# Designing a minibinder for the phosphohistidine phosphatase SixA

The starting design is a 68-residue minibinder with no reliably predicted way of sitting on its target, the bacterial phosphohistidine phosphatase SixA. All structures and binding effects here are computed predictions, not experimental findings.

Target sequence: MIRVFLVRHGIAADAAPGQPDESRPLTAKGRRRFRRTARAFARLGERVDKLITSPLVRAVQTAEILARALRQDEVGVLEELRSEVPPAKLFGALSQQIEDGEGVALVGHDPQMTKLVAALAQLDGNDADRIAFAKGGIVRIDVDAFPPAKNKPRWHLEPRAESAEEGLPLLEHPHGQDDHR

Starting design: RRIIRFLVKGSGLGIFVAQLYLEISRQFGPEALSSINFDEFDLDSLDLDDPNAYREALELIEERIRRR

Predicted structure:
Amino acid sequence: MIRVFLVRHGIAADAAPGQPDESRPLTAKGRRRFRRTARAFARLGERVDKLITSPLVRAVQTAEILARALRQDEVGVLEELRSEVPPAKLFGALSQQIEDGEGVALVGHDPQMTKLVAALAQLDGNDADRIAFAKGGIVRIDVDAFPPAKNKPRWHLEPRAESAEEGLPLLEHPHGQDDHR
Amino acid sequence: RRIIRFLVKGSGLGIFVAQLYLEISRQFGPEALSSINFDEFDLDSLDLDDPNAYREALELIEERIRRR
């Protein structure tokens, strides 16, 4: 099995006038909050063999904070972790890079991260509409391959939480989007 | 396909590399990134407090892409 850790980037600043969206950094609050989550993740003792991020500044900053908490000194960048990229394209890239038995952390954005939870866990539309992947949250799903034939959702770590909660971050009912969640 | 890697040396280098990556992708398309090894540009030795460091690094990379 491959251990997949999906990471949604932390809270980012609004764009300054003339600033491209892709250059928006994490806020100070976003960095502080994600450091707590990264330390909580490190305390779980999970082995991460590869840490890969989207090229956007807020994702790279999130990945650096996570790398420091895990005492890892290398971060990969993968174009297929951009928010608009379909899970199938990301799976094509990952299948050539990730070996059985490895742990891989993937830092990216919604809507892709929510779609990845649904795709990796093979959720139907009703459960997929209930996914609540908060900024700075982490979700673990174990899979046999990309795309998966077999999967096992393990846990999720909410922002500010000191410990992981078993299973996926599902709401009782679908909800609207909230960028500060 | 290809994972571009960088070393975590402090809080600033990853952002610096990300900004270079994004600008090159914008100017030349993402295909240009396949010919770049960021380690070749000795980015670890740059003074990231120098306001010209980003521009100088970008110019070196742009020149490499144009020369192929």

Each candidate makes substitutions in the running best, which at first is the starting design. Substitutions are always in the binder, and target residues are labelled as such.

## L13D and I15V

Problem: Evaluate L13D with I15V: better binder, worse binder, or equivalent?

Solution: A worse binder is predicted. In the first helix, a leucine gives way to a charged aspartate and an isoleucine loses a carbon. Reduced hydrophobic surface may matter, but neither design is placed reliably enough to tell. The starting design stays.

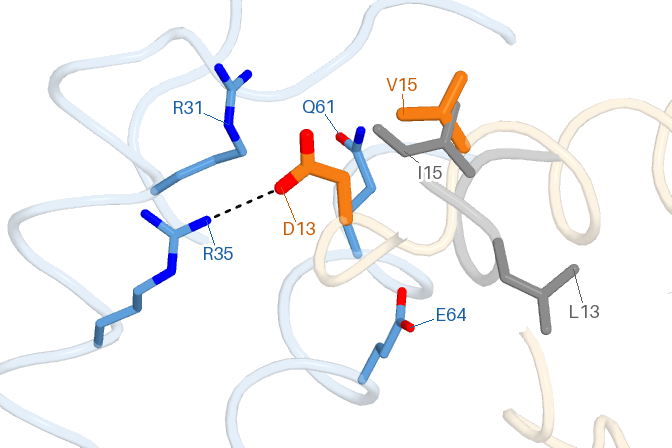
L13D and I15V, with the old binder laid onto the new pose, showing old side chains in gray, new ones in orange and target R31, R35, Q61 and E64 in blue. The close-ups each come from a single predicted structure, whose polar contacts are dashed; some don't hold up in repeat predictions, and the text doesn't count them.

## R5A and Y21R

Problem: True or false: R5A with Y21R would cost the binder some of its binding to the target.

Solution: True, predicted binding declines, and both are discarded. The first strand loses a positive charge, while the first helix gains one in place of an aromatic ring. There are no dependable contacts to explain the loss.

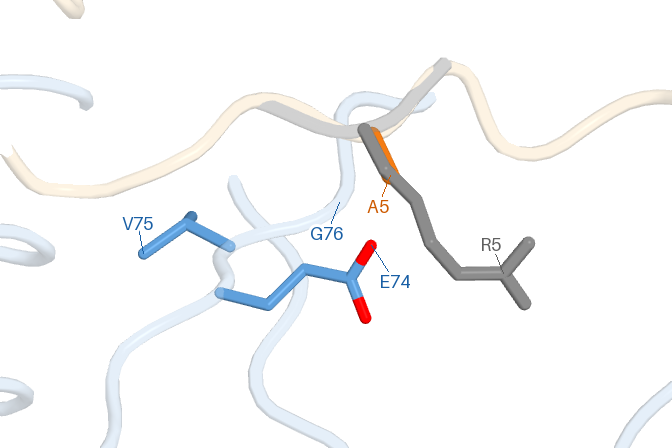
R5A beside target E74, V75 and G76.

## I3S, V8L and L13Y

Problem: Should I expect I3S, V8L and L13Y to boost binding?

Solution: No, expect about the same binding. Loop position 3 becomes small and polar, loop position 8 gets a longer hydrophobic side chain, and helix position 13 turns aromatic. Placement remains uncertain, and the running best is unchanged.

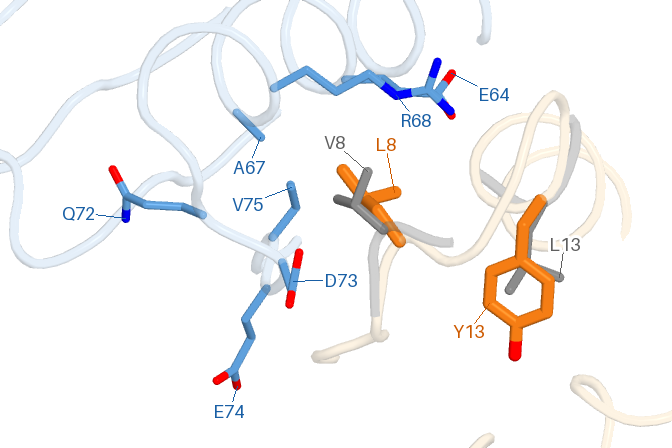
V8L and L13Y with target E64, A67, R68 and Q72 through V75.

## I15R and L22Y

Problem: How do I15R and L22Y alter the way the binder recognises the target?

Solution: Recognition is predicted to worsen, so neither is kept. Two aliphatic residues in the first helix become larger and more polar. Without a trustworthy pose, the cause stays open.

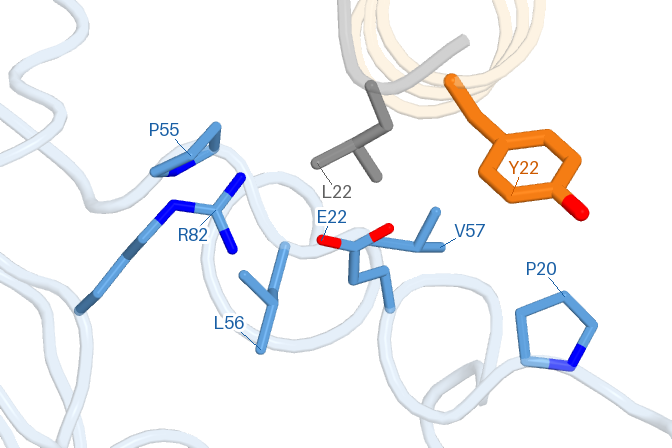
L22Y among target E22, P55, L56, V57 and R82.

## R5M, Y21H and L22E

Problem: Evaluate R5M, Y21H and L22E together: better binder, worse binder, or equivalent?

Solution: The modelled binder is worse and is set aside. Removing the strand's arginine and adding a helix glutamate makes it more negative, while histidine shrinks the ring at position 21. No reliable contacts show which change matters.

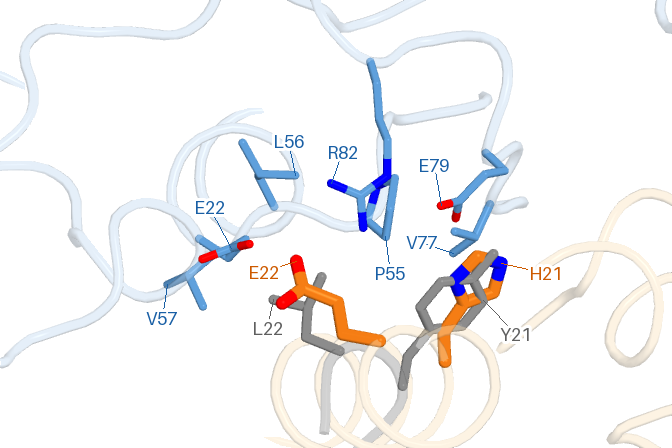
L22E and Y21H near target E22, P55, V77, E79 and R82.

## I4P and S25Q

Problem: True or false: I4P with S25Q would cost the binder some binding.

Solution: False; predicted binding stays about level. Proline removes a backbone hydrogen-bond donor from the first strand, and glutamine lengthens a polar helix residue. Since neither design docks convincingly, this says little about proline in a well-formed interface. Neither substitution is carried forward.

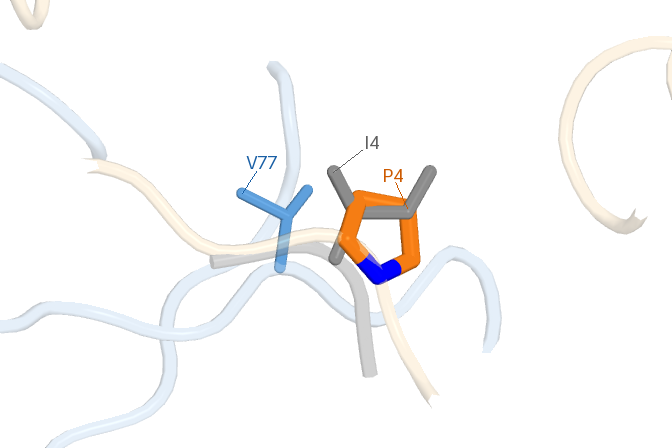
I4P next to target V77.

## Y21T and L22F

Problem: Should I expect Y21T with L22F to boost binding?

Solution: No, expect a decline. Position 21 trades its ring for a short, branched side chain that generally suits helices poorly, while position 22 gains a ring. The pose is too uncertain to blame either, and both are dropped.

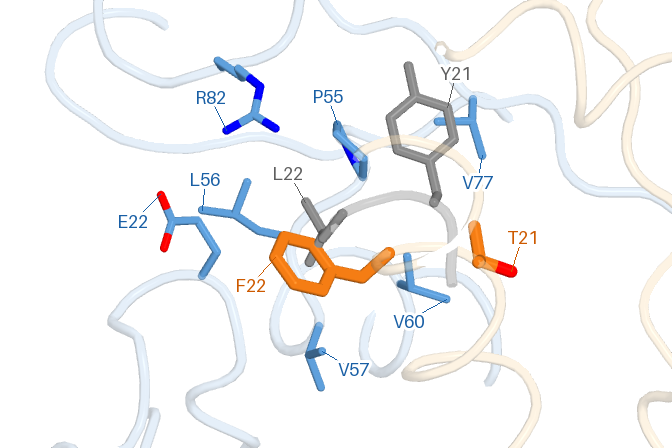
L22F and Y21T with target E22, P55, V57, V60, V77 and R82.

## V8A and L22G

Problem: How do V8A and L22G alter recognition of the target?

Solution: Computed recognition worsens, leaving the starting design in place. Both remove hydrophobic bulk, from a loop and the first helix respectively. Glycine may also loosen that helix, though this is an inference from general chemistry alone.

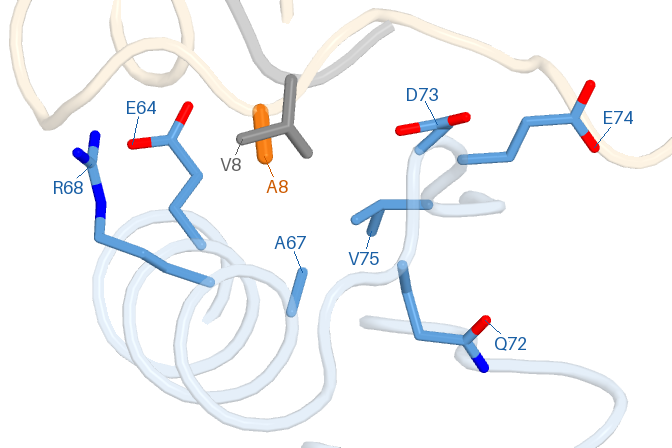
V8A near target E64, A67, R68, D73 and V75.

## G14Y and L22K

Problem: Evaluate G14Y with L22K: better, worse, or equivalent?

Solution: Worse, by prediction, and the pair is discarded. The first helix acquires a large ring where it had no side chain, and a positive charge where it had leucine. Crowding is conceivable, but there is no settled pose to check.

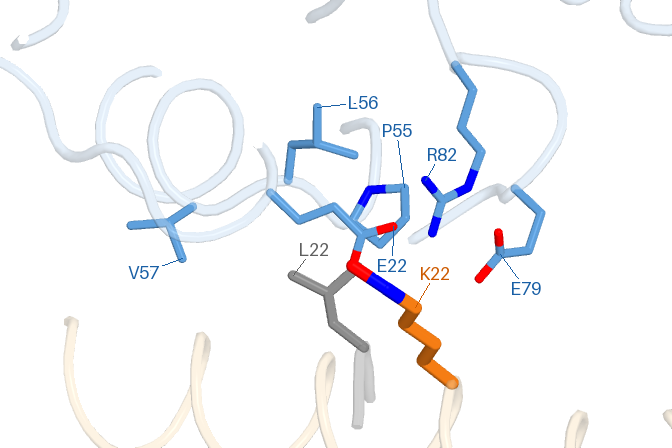
L22K among target E22, P55, L56, V57, E79 and R82.

## F6L, S11N and G14K

Problem: True or false: F6L, S11N and G14K would weaken binding.

Solution: True, modelled binding weakens, and none is kept. The strand loses an aromatic ring, a loop serine becomes an amide, and the helix glycine becomes a long, charged lysine. Their separate effects cannot be resolved.

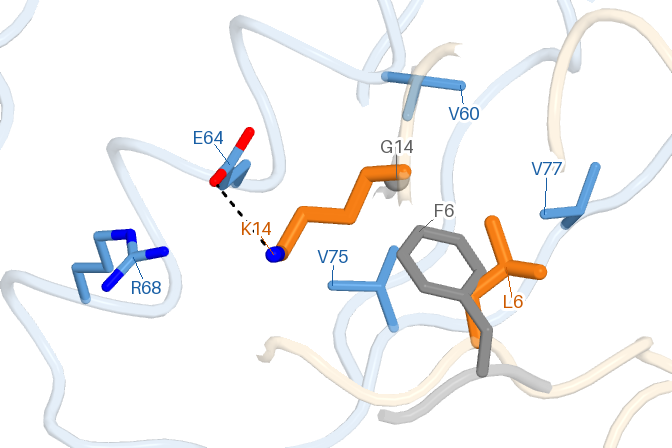
F6L and G14K with target V60, E64, R68, V75 and V77.

## A18L and Y21E

Problem: Should I expect a boost from A18L with Y21E?

Solution: No, a decline is predicted. These positions lie about one helical turn apart, so a single face gains bulk at 18 and swaps a ring for an acid at 21. How that face meets the target is uncertain here, and the running best stands.

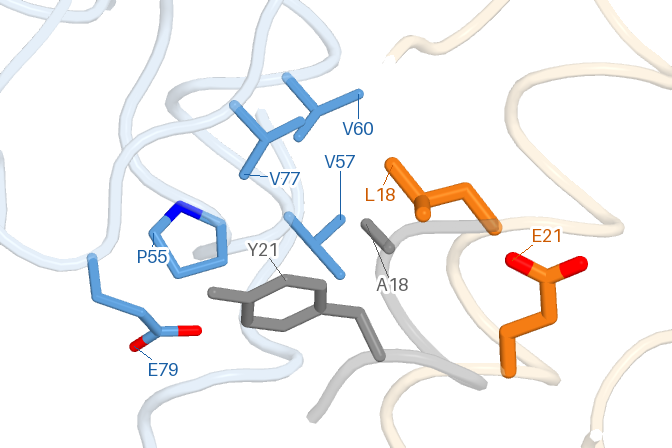
A18L and Y21E beside target P55, V57, V60, V77 and E79.

## I3Q, G14I and Y21G

Problem: How do I3Q, G14I and Y21G change the way the binder recognises SixA?

Solution: Predicted recognition worsens, so all are dropped. Loop position 3 turns polar, while the helix gains a branched side chain at 14 and loses its side chain at 21. No firm contacts account for the result.

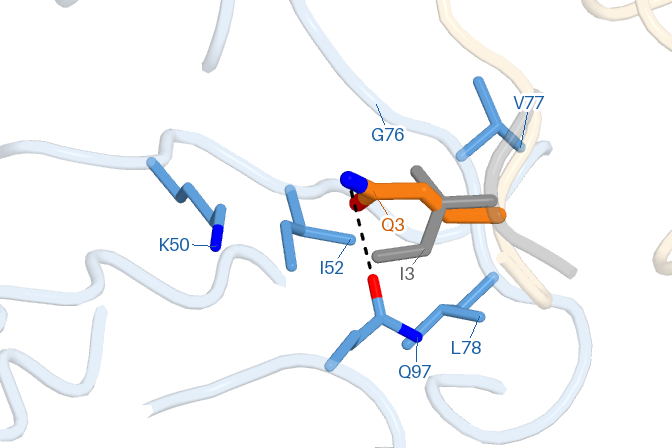
I3Q near target I52, G76, L78 and Q97.

## L7S and Q19L

Problem: Evaluate L7S with Q19L: better binder, worse binder, or equivalent?

Solution: A better binder is predicted, and it becomes the running best. Where placement was uncertain, there is now a credible pose. Binder L19, in the first helix, rests against target V57, a sensible hydrophobic pairing. Binder S7, in the strand, only grazes target D73, where a small polar group may be more suitable than leucine. Either substitution could be responsible, and both go forward.

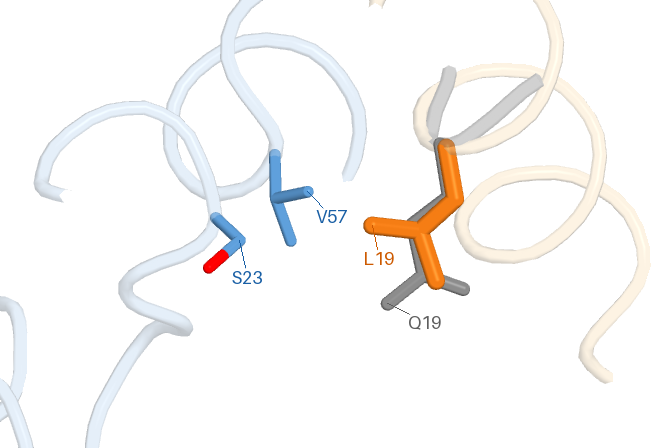
Q19L with target S23 and V57.

## R1S, I3P and I4A

Problem: True or false: R1S, I3P and I4A would cost the binder some of its binding.

Solution: False; predicted binding improves greatly, and all three enter the running best. Binder R1 only brushes target Q97, whereas S1 hydrogen-bonds to target E80 through both backbone and side chain. Binder I3 lies against target I52, G76 and Q97, while P3 lies against target L78 and Q97. Position 4 keeps its backbone hydrogen bond to the backbone of target V77.

Farther along, binder V8 shifts from target V75 to target R68, the backbone of binder G10 gains a hydrogen bond to that arginine, and binder K9 stops packing against target D73. A more compact, stiffer N-terminus may let the strand and following loop settle better, but the credit belongs to the group.

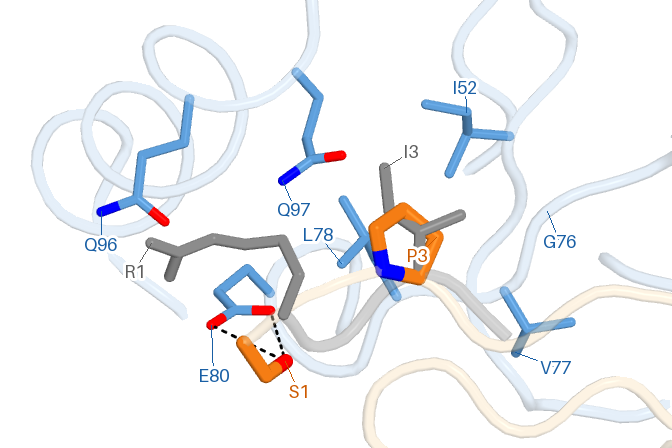
I3P and R1S among target I52, G76, L78, E80 and Q97.

## S7R, G14P and A18L

Problem: Should I expect S7R, G14P and A18L to boost binding?

Solution: No, expect a steep decline, with the reliable pose lost. In the running best, the backbone of binder G14 hydrogen-bonds to target E64, binder A18 nestles against target V57 and V60, and binder S7 skims target D73 and E74. Proline lacks an amide hydrogen and could break the bond, while leucine may overfill the space by the valines. Arginine could also contribute. None is kept.

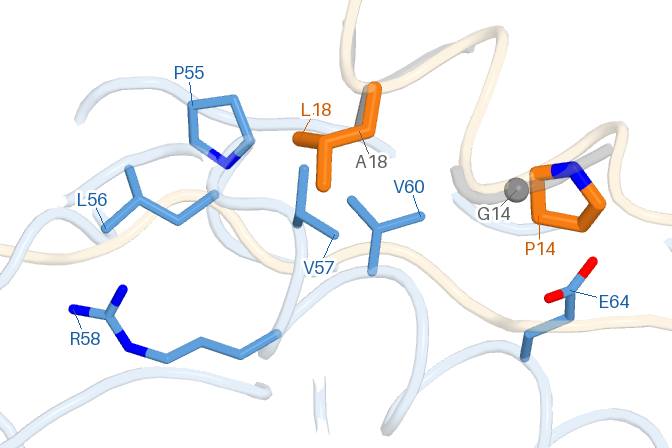
A18L and G14P, laid onto the earlier design's pose, with target P55, V57, V60 and E64.

## A4I and L22V

Problem: How do A4I and L22V alter recognition of the target?

Solution: Modelled recognition worsens sharply, and the binder no longer docks convincingly. In the running best, binder A4 pairs with the backbone of target V77, and binder L22 sits against target E22, P55 and L56. Restoring isoleucine may disturb the strand's fit, while the shorter valine may reach poorly or strain the helix. Both are discarded.

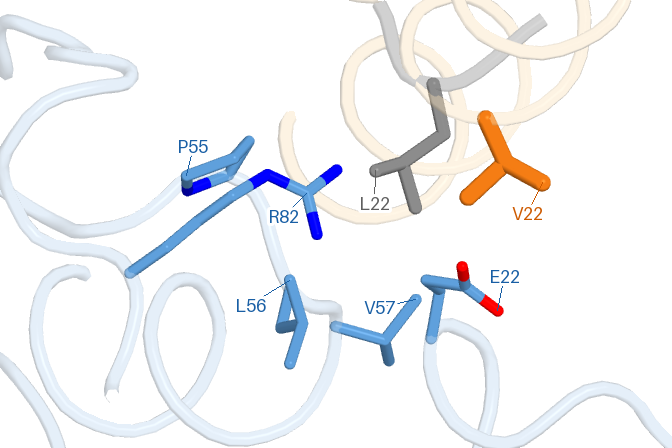
L22V near target E22, P55, L56, V57 and R82.

## R2D and L22N

Problem: Evaluate R2D with L22N: better, worse, or equivalent?

Solution: The prediction is a worse binder, so the running best holds. Binder R2 lightly touches target L78 and Q97, but D2 makes no lasting contact. Binder N22 keeps leucine's packing against target E22 and exchanges that against target P55 and L56 for hydrogen bonds to the target's P55 backbone and R82. Binder V8 also gains contact with target A67. These contacts do not readily explain the decline; the charge reversal at position 2 is one possible cause.

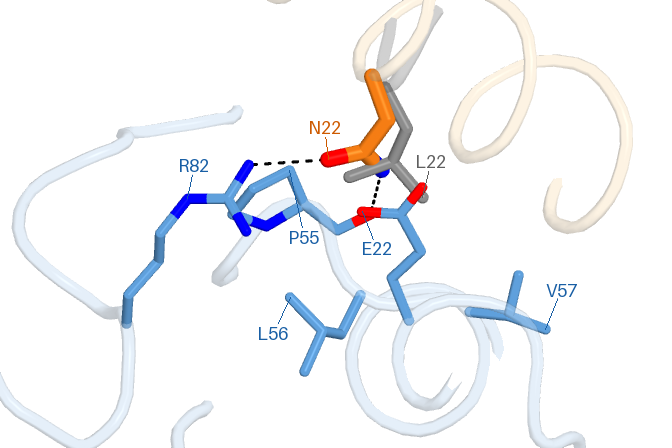
L22N with target E22, P55, L56, V57 and R82.

## I15A and L22N

Problem: True or false: I15A with L22N would cost the binder some binding.

Solution: False; it gains predicted binding, and both are kept. Binder I15 presses against target V57 and Q61, whereas A15 only grazes these and target V60 and E64. Binder N22 again hydrogen-bonds to the target's P55 backbone and R82. Elsewhere, binder P3 meets target G76, binder L19 meets target S23, and binder Y21 hydrogen-bonds to the backbone of target E79.

The smaller alanine may let the helix seat more comfortably. Because L22N makes the same contacts in a losing and a winning candidate, its partner substitution appears decisive, and its own value is not isolated.

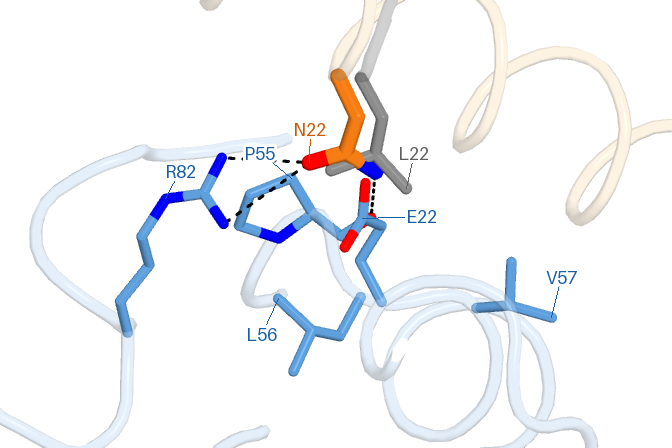
L22N, here made alongside I15A, beside target E22, P55, L56, V57 and R82.

## What SixA wants from a binder

The overall best design carries R1S, I3P, I4A, L7S, I15A, Q19L and L22N. It is predicted to bind far better than the start, with a confidently modelled interface.

Final design: SRPARFSVKGSGLGAFVALLYNEISRQFGPEALSSINFDEFDLDSLDLDDPNAYREALELIEERIRRR

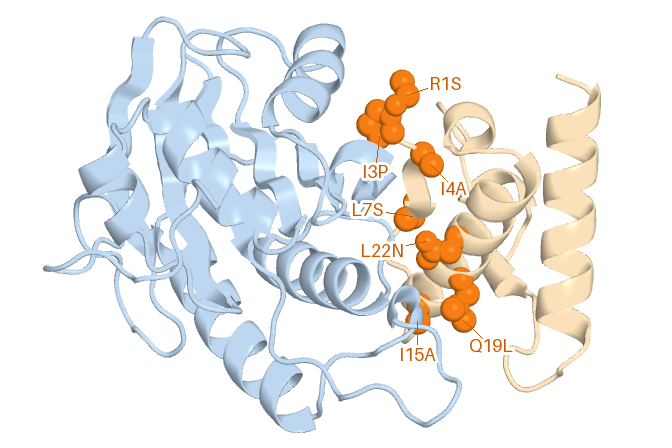
The whole final complex, with the target pale blue, the binder pale orange and side chains that differ from the start as orange spheres.

The predictions favor a binder that pairs with a target strand, joining the backbones of binder A4, F6 and V8 to those of target V77, V75 and D73. Side chains reinforce this: aromatic binder F6 covers target V60, E64, V75 and V77, and positive binder R5 forms a salt bridge with target E74. At one end, small, polar binder S1 bonds to target E80, and compact binder P3 fits against target I52, G76, L78 and Q97. At the other, binder V8 and the G10 backbone hold target R68.

Along the helix, they favor small residues at binder positions 14, 15 and 18, facing target V57, V60 and E64, and a hydrophobic leucine at 19 against target S23 and V57. Binder Y21 offers a ring to target P55 and V77 and hydrogen bonds to target E79, which binder P30 also contacts. An amide at binder position 22 can link the target's P55 backbone and R82, while binder R26 pairs its charge with target E22.

The predictions argue against replacing binder G14 or Y21, putting leucine at 18, or combining A4I with L22V or R2D with L22N. Every candidate that does so fares worse, although each carries several substitutions, so no single one is shown to be the cause.